# Mutating an antibody Fv against a halobacterial CBS domain protein

Target, a CBS domain protein from Halobacteria: MSLDDLMRTDVVTTAPETPVDKVAAVMRDENVGSVVVVADGTPVGLVTDRDIAVRVAAGGEDPSTLTAESAMTPDPVTVDDDTGVFDLCTTMCDHEVRRMPVTDDGELVGIVTLDDLIVLLTAELGNLAGVIGAESPPY

Starting Fv: VH: QVQLQQPGAELVKPGASVRLSCKASGYKLTGFRSYWVRQRPGQGLQSIGGIRTSNGNTNFNERFKTKATLTVDKSSSIAYLQLNSLTSEDSAVYYCTRDKPFTIDDIFRYWGQGTLVTVSA VL: DIQMTQTTSSLSASLGDRVTISCRASQDVHKMLNWYQQKPDGTVKLLIYYAKTLNSGVSSRFSGSGSGTDYSLTIKNLEQEDIATYFCQQSYDTPVTFGGGTKLEIK

The site combines a target loop region, Thr9 to Pro19, with helical residues including Asp21, Lys22, Val26 and Glu30. Initially, CDR-H3 lies against the loop, two VH arginines pair with Glu30, and VL covers the area around Pro19.

All structures and binding effects here are model predictions, not experimental findings. Binder residues are marked VH or VL and numbered sequentially along each chain; unmarked residues belong to the target. Each round mutates the working design, the best so far.

## Round 1: VH Thr103Ser and VL His30Arg

What do a smaller CDR-H3 residue and a longer CDR-L1 residue do?

Result: The pair is favored by the calculation and becomes the working design. VH residue 103 only grazes Thr13 in either form. VL Arg30, like the histidine, packs against Pro19 and Ser64 and hydrogen-bonds to Ser64. Such similar contacts leave the gain unexplained.

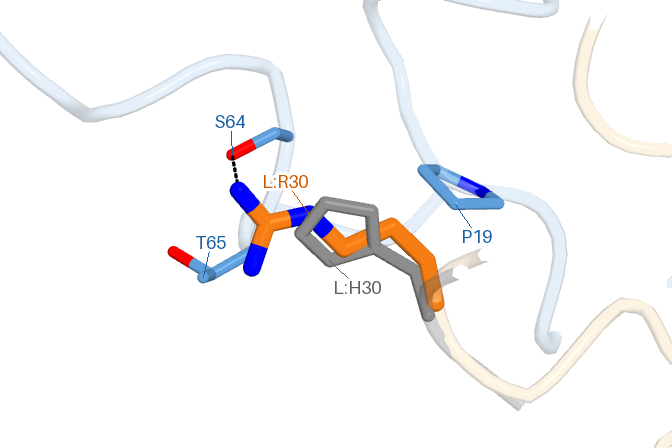
VL His30Arg near target Pro19, Ser64 and Thr65, with the old side chain gray, the new one orange and target residues blue. Here and below, any dashes link polar atoms that lie close in one sampled model; the text goes by what most predictions agree on, which may be fewer bonds.

## Round 2: VL Arg30Ile

How does a branched hydrocarbon fare at this CDR-L1 position?

Result: The variant is a far poorer predicted binder, with no reliable placement on the target, and is dropped. Unlike histidine and arginine, isoleucine has no side-chain donor for Ser64, which suggests that this spot needs polarity as well as packing.

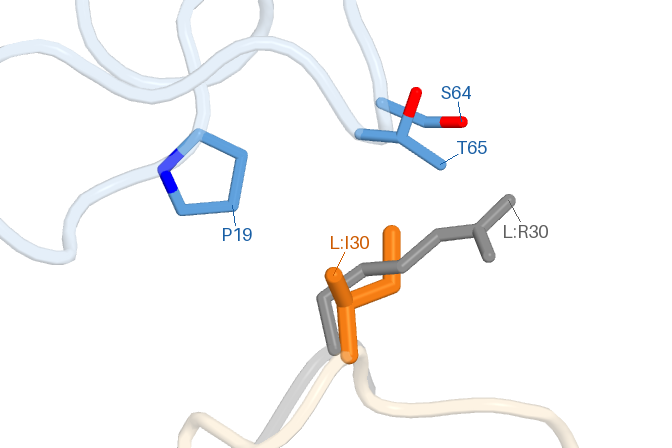
VL Arg30Ile beside target Pro19, Ser64 and Thr65.

## Round 3: VH Arg33His and VH Pro101Lys

What if CDR-H1 gives up a positive charge while CDR-H3 gains one?

Result: The modelled interface deteriorates, so neither mutation is kept. The shorter, mostly neutral VH His33 loses arginine's salt bridge to Glu30, while VH Lys101, like proline, only brushes Thr13. The lost bridge is a plausible cause, but is not tested alone.

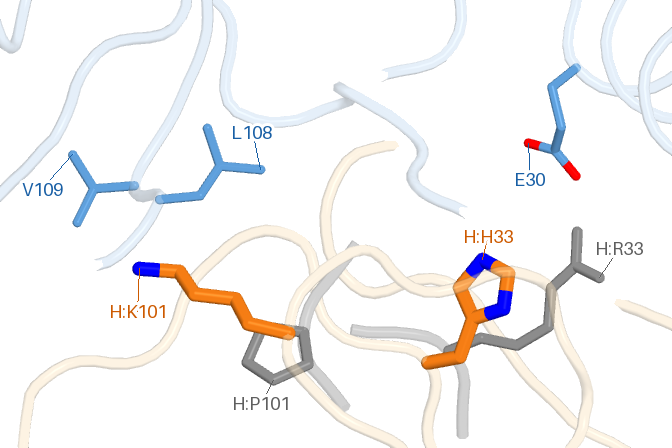
VH Arg33His and VH Pro101Lys with target Glu30, Leu108 and Val109.

## Round 4: VH Arg33His and VH Asn55Ser

How does the same histidine behave alongside a serine in CDR-H2?

Result: Predicted binding is about unchanged, and the working design stays. The Glu30 bridge disappears again, and VH residue 55 remains marginal to Glu30. A new hydrogen bond from VH Asn57 to the Asp29 backbone may compensate; losing the bridge is evidently not always costly.

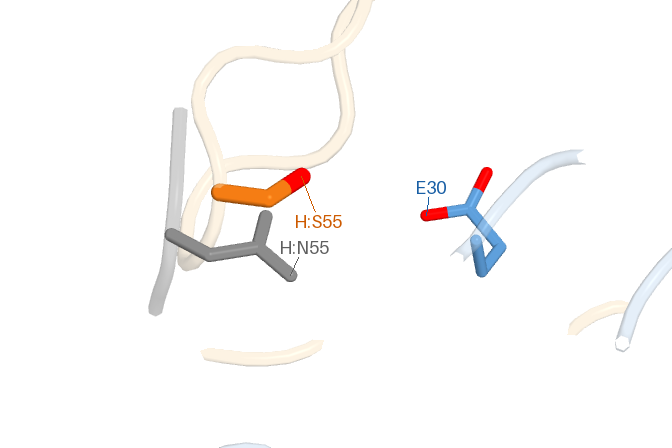
VH Asn55Ser near target Glu30.

## Round 5: VH Ser54Ala

Does this CDR-H2 hydroxyl matter?

Result: The calculation shows no real preference, and serine stays. It scarcely reaches Thr9 and Asp10, whereas alanine packs against Asp10. VH Arg52 gains a bond to the Val11 backbone and VH Ile104 leaves Thr14, changes that may offset each other.

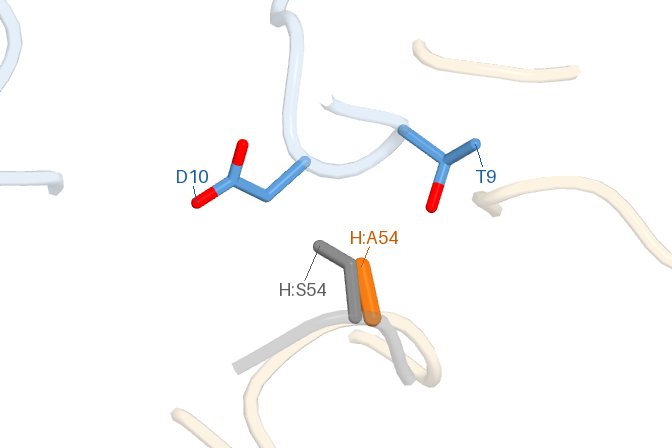
VH Ser54Ala beside target Thr9 and Asp10.

## Round 6: VH Phe32Tyr and VH Pro101Lys

What comes of adding a hydroxyl in CDR-H1 and a charge in CDR-H3?

Result: The modelled interface is about as good as before; neither mutation is adopted. Neither ring at VH position 32 makes lasting target contact, and VH residue 101 stays peripheral to Thr13. Both positions probably tolerate these changes because they engage so little.

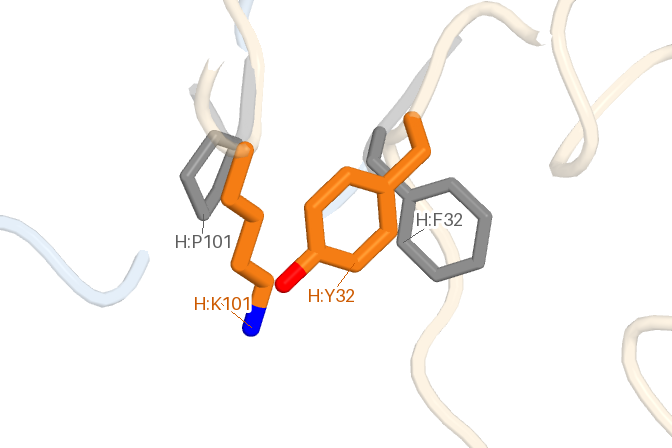
VH Phe32Tyr and VH Pro101Lys, with no target residue close enough to draw.

## Round 7: VH Arg33Tyr and VL Met32Trp

What happens with an aromatic ring in each CDR1?

Result: The pair is strongly disfavored by the calculation, yields no trustworthy pose and is discarded. Tyrosine lacks the charge that pairs VH Arg33 with Glu30. Rigid tryptophan may crowd Pro19 and Lys22, where flexible VL Met32 packs. Either could be responsible.

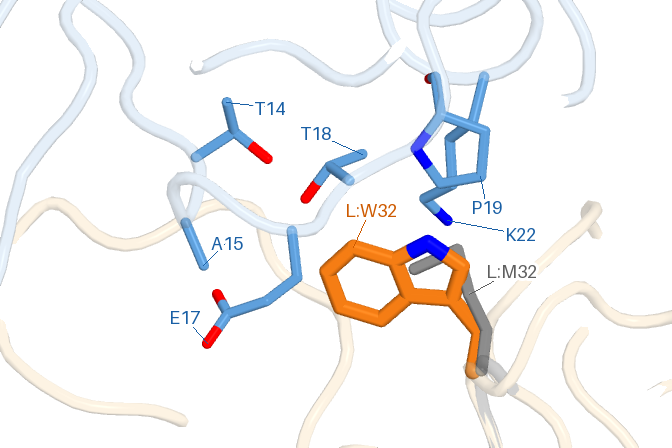
VL Met32Trp laid onto the earlier design's pose, among target Thr14, Ala15, Glu17, Thr18, Pro19 and Lys22.

## Round 8: VH Lys28Thr and VH Ser54Ala

What if the CDR-H2 alanine accompanies a neutral threonine in CDR-H1?

Result: Predicted binding holds roughly level, and the working design stands. Threonine loses the salt bridge from VH Lys28 to target Asp104, while VH Ala54 again packs on Asp10. Since alanine alone is neutral, that outlying bridge seems to contribute little.

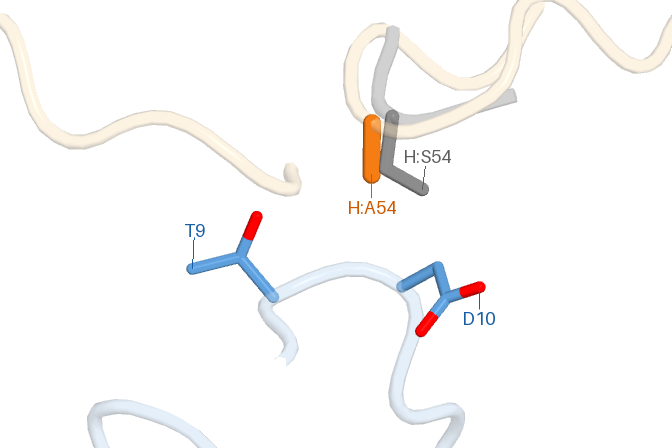
VH Ser54Ala near target Thr9 and Asp10.

## Round 9: VL Thr94Arg

What does a long, positive side chain do in CDR-L3?

Result: The mutation is predicted to strengthen binding greatly and joins the working design. Threonine has no stable target contact, but arginine packs on Val26 and forms a salt bridge with Glu30. Its hydrocarbon stem and charged tip appear well matched to these helical neighbours. VH Asn57 also gains packing on Glu30, and the VH Ile104 backbone bonds to Lys22.

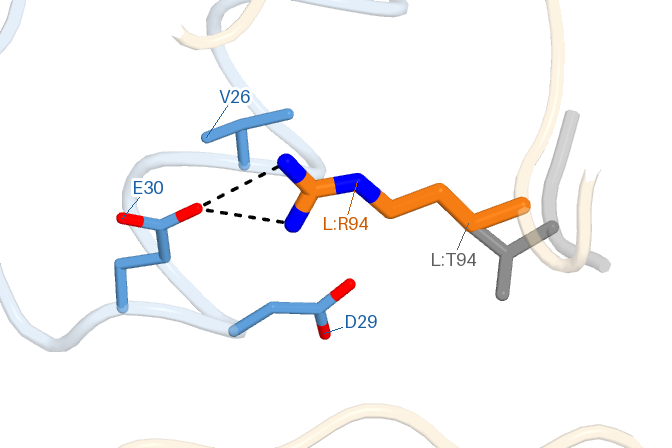
VL Thr94Arg with target Val26, Asp29 and Glu30.

## Round 10: VH Phe102Val and VL Tyr92Asn

What follows when each CDR3 trades a ring for something smaller?

Result: The modelled interface deteriorates sharply, so both rings stay. VH Phe102 packs on Thr9, Val11, Val12, Thr13, Leu108 and Val109, and makes a backbone hydrogen bond with Thr13; valine retains only Val12. VL Asn92 loses tyrosine's packing on Pro19 and Asp21 and its hydrogen bond to Asp21. Uncovering the largely hydrophobic patch probably hurts, although the two effects are not separated.

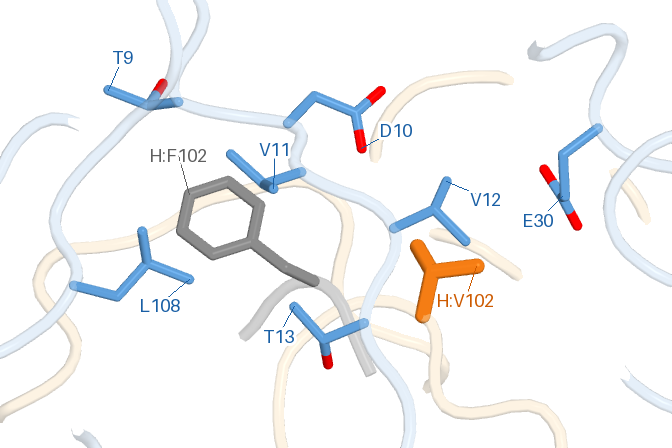
VH Phe102Val amid target Thr9 through Thr13, Glu30 and Leu108.

## Round 11: VH Gly31Asn and VL Tyr92Leu

How does an amide in CDR-H1 combine with leucine in CDR-L3?

Result: This is a better predicted binder and becomes the working design. Where glycine has no steady contact, VH Asn31 hydrogen-bonds to the backbone of Thr9 and Val11. VL Leu92 gives up tyrosine's contacts, only skimming Pro19 and Lys22, but VL Arg30 now forms a salt bridge with Asp21, and VH Ile104 reaches Val35.

Neither mutation can take sole credit. Still, the tyrosine is dispensable here, which points tentatively to VH Phe102Val as the larger problem in round 10.

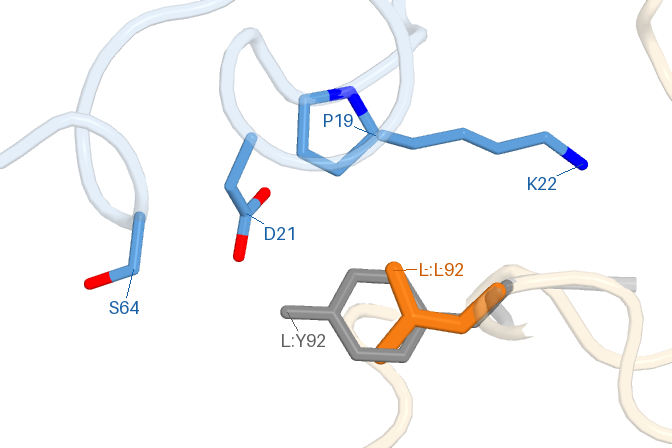
VL Tyr92Leu near target Pro19, Asp21, Lys22 and Ser64.

## Round 12: VH Asp105Tyr and VL Arg94Lys

What if a CDR-H3 acid becomes aromatic and the CDR-L3 arginine becomes lysine?

Result: Binding is predicted to weaken severely, no dependable pose emerges, and the pair is rejected. VH Asp105 packs against and hydrogen-bonds to Thr14, where tyrosine may be too bulky. Lysine keeps the charge of VL Arg94 but may fit Val26 and Glu30 less well. The blame cannot be divided.

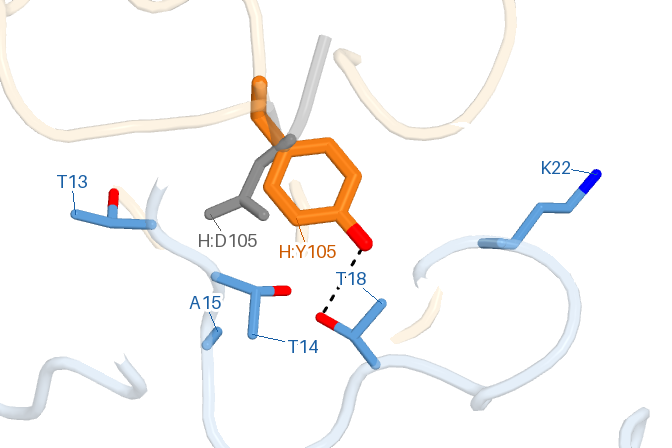
VH Asp105Tyr beside target Thr13, Thr14, Ala15, Thr18 and Lys22.

## Round 13: VH Arg33His and VL Ser91Glu

What does the CDR-H1 histidine do when paired with an acid in CDR-L3?

Result: The calculation disfavors the combination, which is set aside. VL Glu91 keeps serine's backbone bond to Lys22 and adds a salt bridge there. However, VH residue 33 loses its Glu30 bridge, VH Ile104 leaves Val35, and VH Asp105 loses its Thr14 packing and Lys22 bond. These losses apparently outweigh the new charge pair.

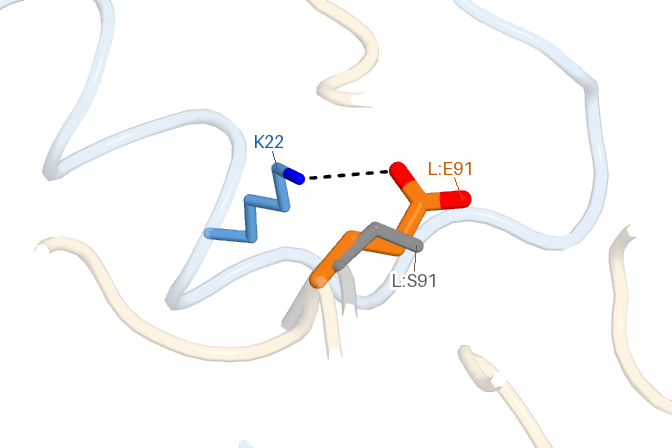
VL Ser91Glu next to target Lys22.

## Round 14: VH Asp105Ser

What does a small, neutral residue do at this CDR-H3 position?

Result: The variant is a poorer predicted binder, so aspartate stays. Serine loses the packing and hydrogen bond at Thr14, along with the backbone bond to Lys22. The carboxylate's reach and hydrogen-bond acceptors probably help seat CDR-H3.

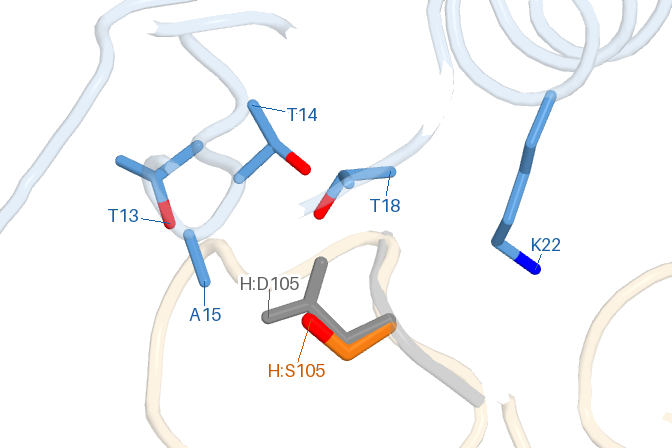
VH Asp105Ser near target Thr13, Thr14, Ala15, Thr18 and Lys22.

## Round 15: VH Arg52Lys and VL Ser91Thr

How do conservative swaps in CDR-H2 and CDR-L3 fare?

Result: The modelled interface deteriorates greatly, and neither is kept. VH Lys52 bonds to the Val11 backbone instead of pairing with Glu30, while VH Asn31 and VH Asn57 lose backbone bonds to Val11 and Glu30, respectively. VL Thr91 preserves the Lys22 bond. The contacts implicate the lysine, though it is not tested alone.

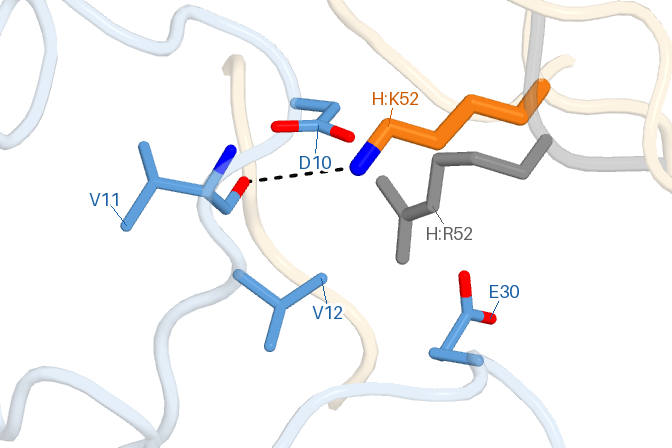
VH Arg52Lys with target Asp10, Val11, Val12 and Glu30.

## The final design

The best design, from round 11, is a far better predicted binder than the start and has a confidently modelled interface. It carries VH Gly31Asn, VH Thr103Ser, VL His30Arg, VL Tyr92Leu and VL Thr94Arg.

Final sequence: VH: QVQLQQPGAELVKPGASVRLSCKASGYKLTNFRSYWVRQRPGQGLQSIGGIRTSNGNTNFNERFKTKATLTVDKSSSIAYLQLNSLTSEDSAVYYCTRDKPFSIDDIFRYWGQGTLVTVSA VL: DIQMTQTTSSLSASLGDRVTISCRASQDVRKMLNWYQQKPDGTVKLLIYYAKTLNSGVSSRFSGSGSGTDYSLTIKNLEQEDIATYFCQQSLDRPVTFGGGTKLEIK

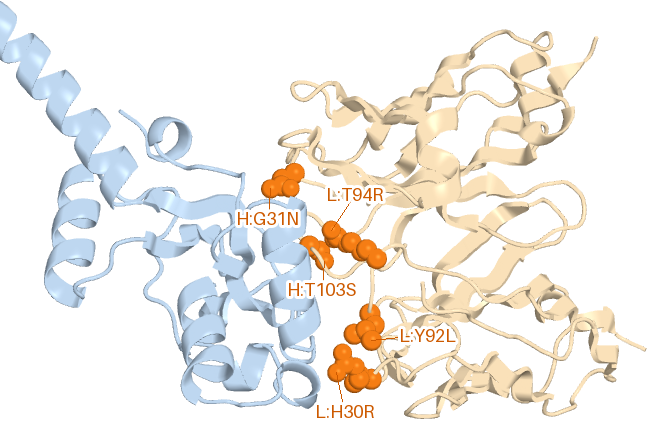
The final complex, with the target pale blue, the binder pale orange and side chains that differ from the start as orange spheres.

## What this target wants

The predictions favor arginines around Glu30, at VH positions 33 and 52 and VL position 94, the last giving the clearest single gain. They favor a hydrophobic CDR-H3 core, with VH Phe102 covering the Val11 to Leu108 patch and VH Ile104 against Val12, Val26 and Val35, both making backbone bonds to Thr13.

Around that core, the preferred design has VH Asn31 bonding to the loop backbone, VH Asp105 at Thr14, VH Asp106 paired with Lys22, and a long polar residue at VL position 30 for Ser64 and Asp21.

The calculations argue against isoleucine at VL position 30 and serine at VH position 105. On evidence from paired mutations only, they also discourage shrinking VH Phe102, swapping the Glu30 arginines for lysine, and placing bulky rings at VH positions 33 and 105 or VL position 32.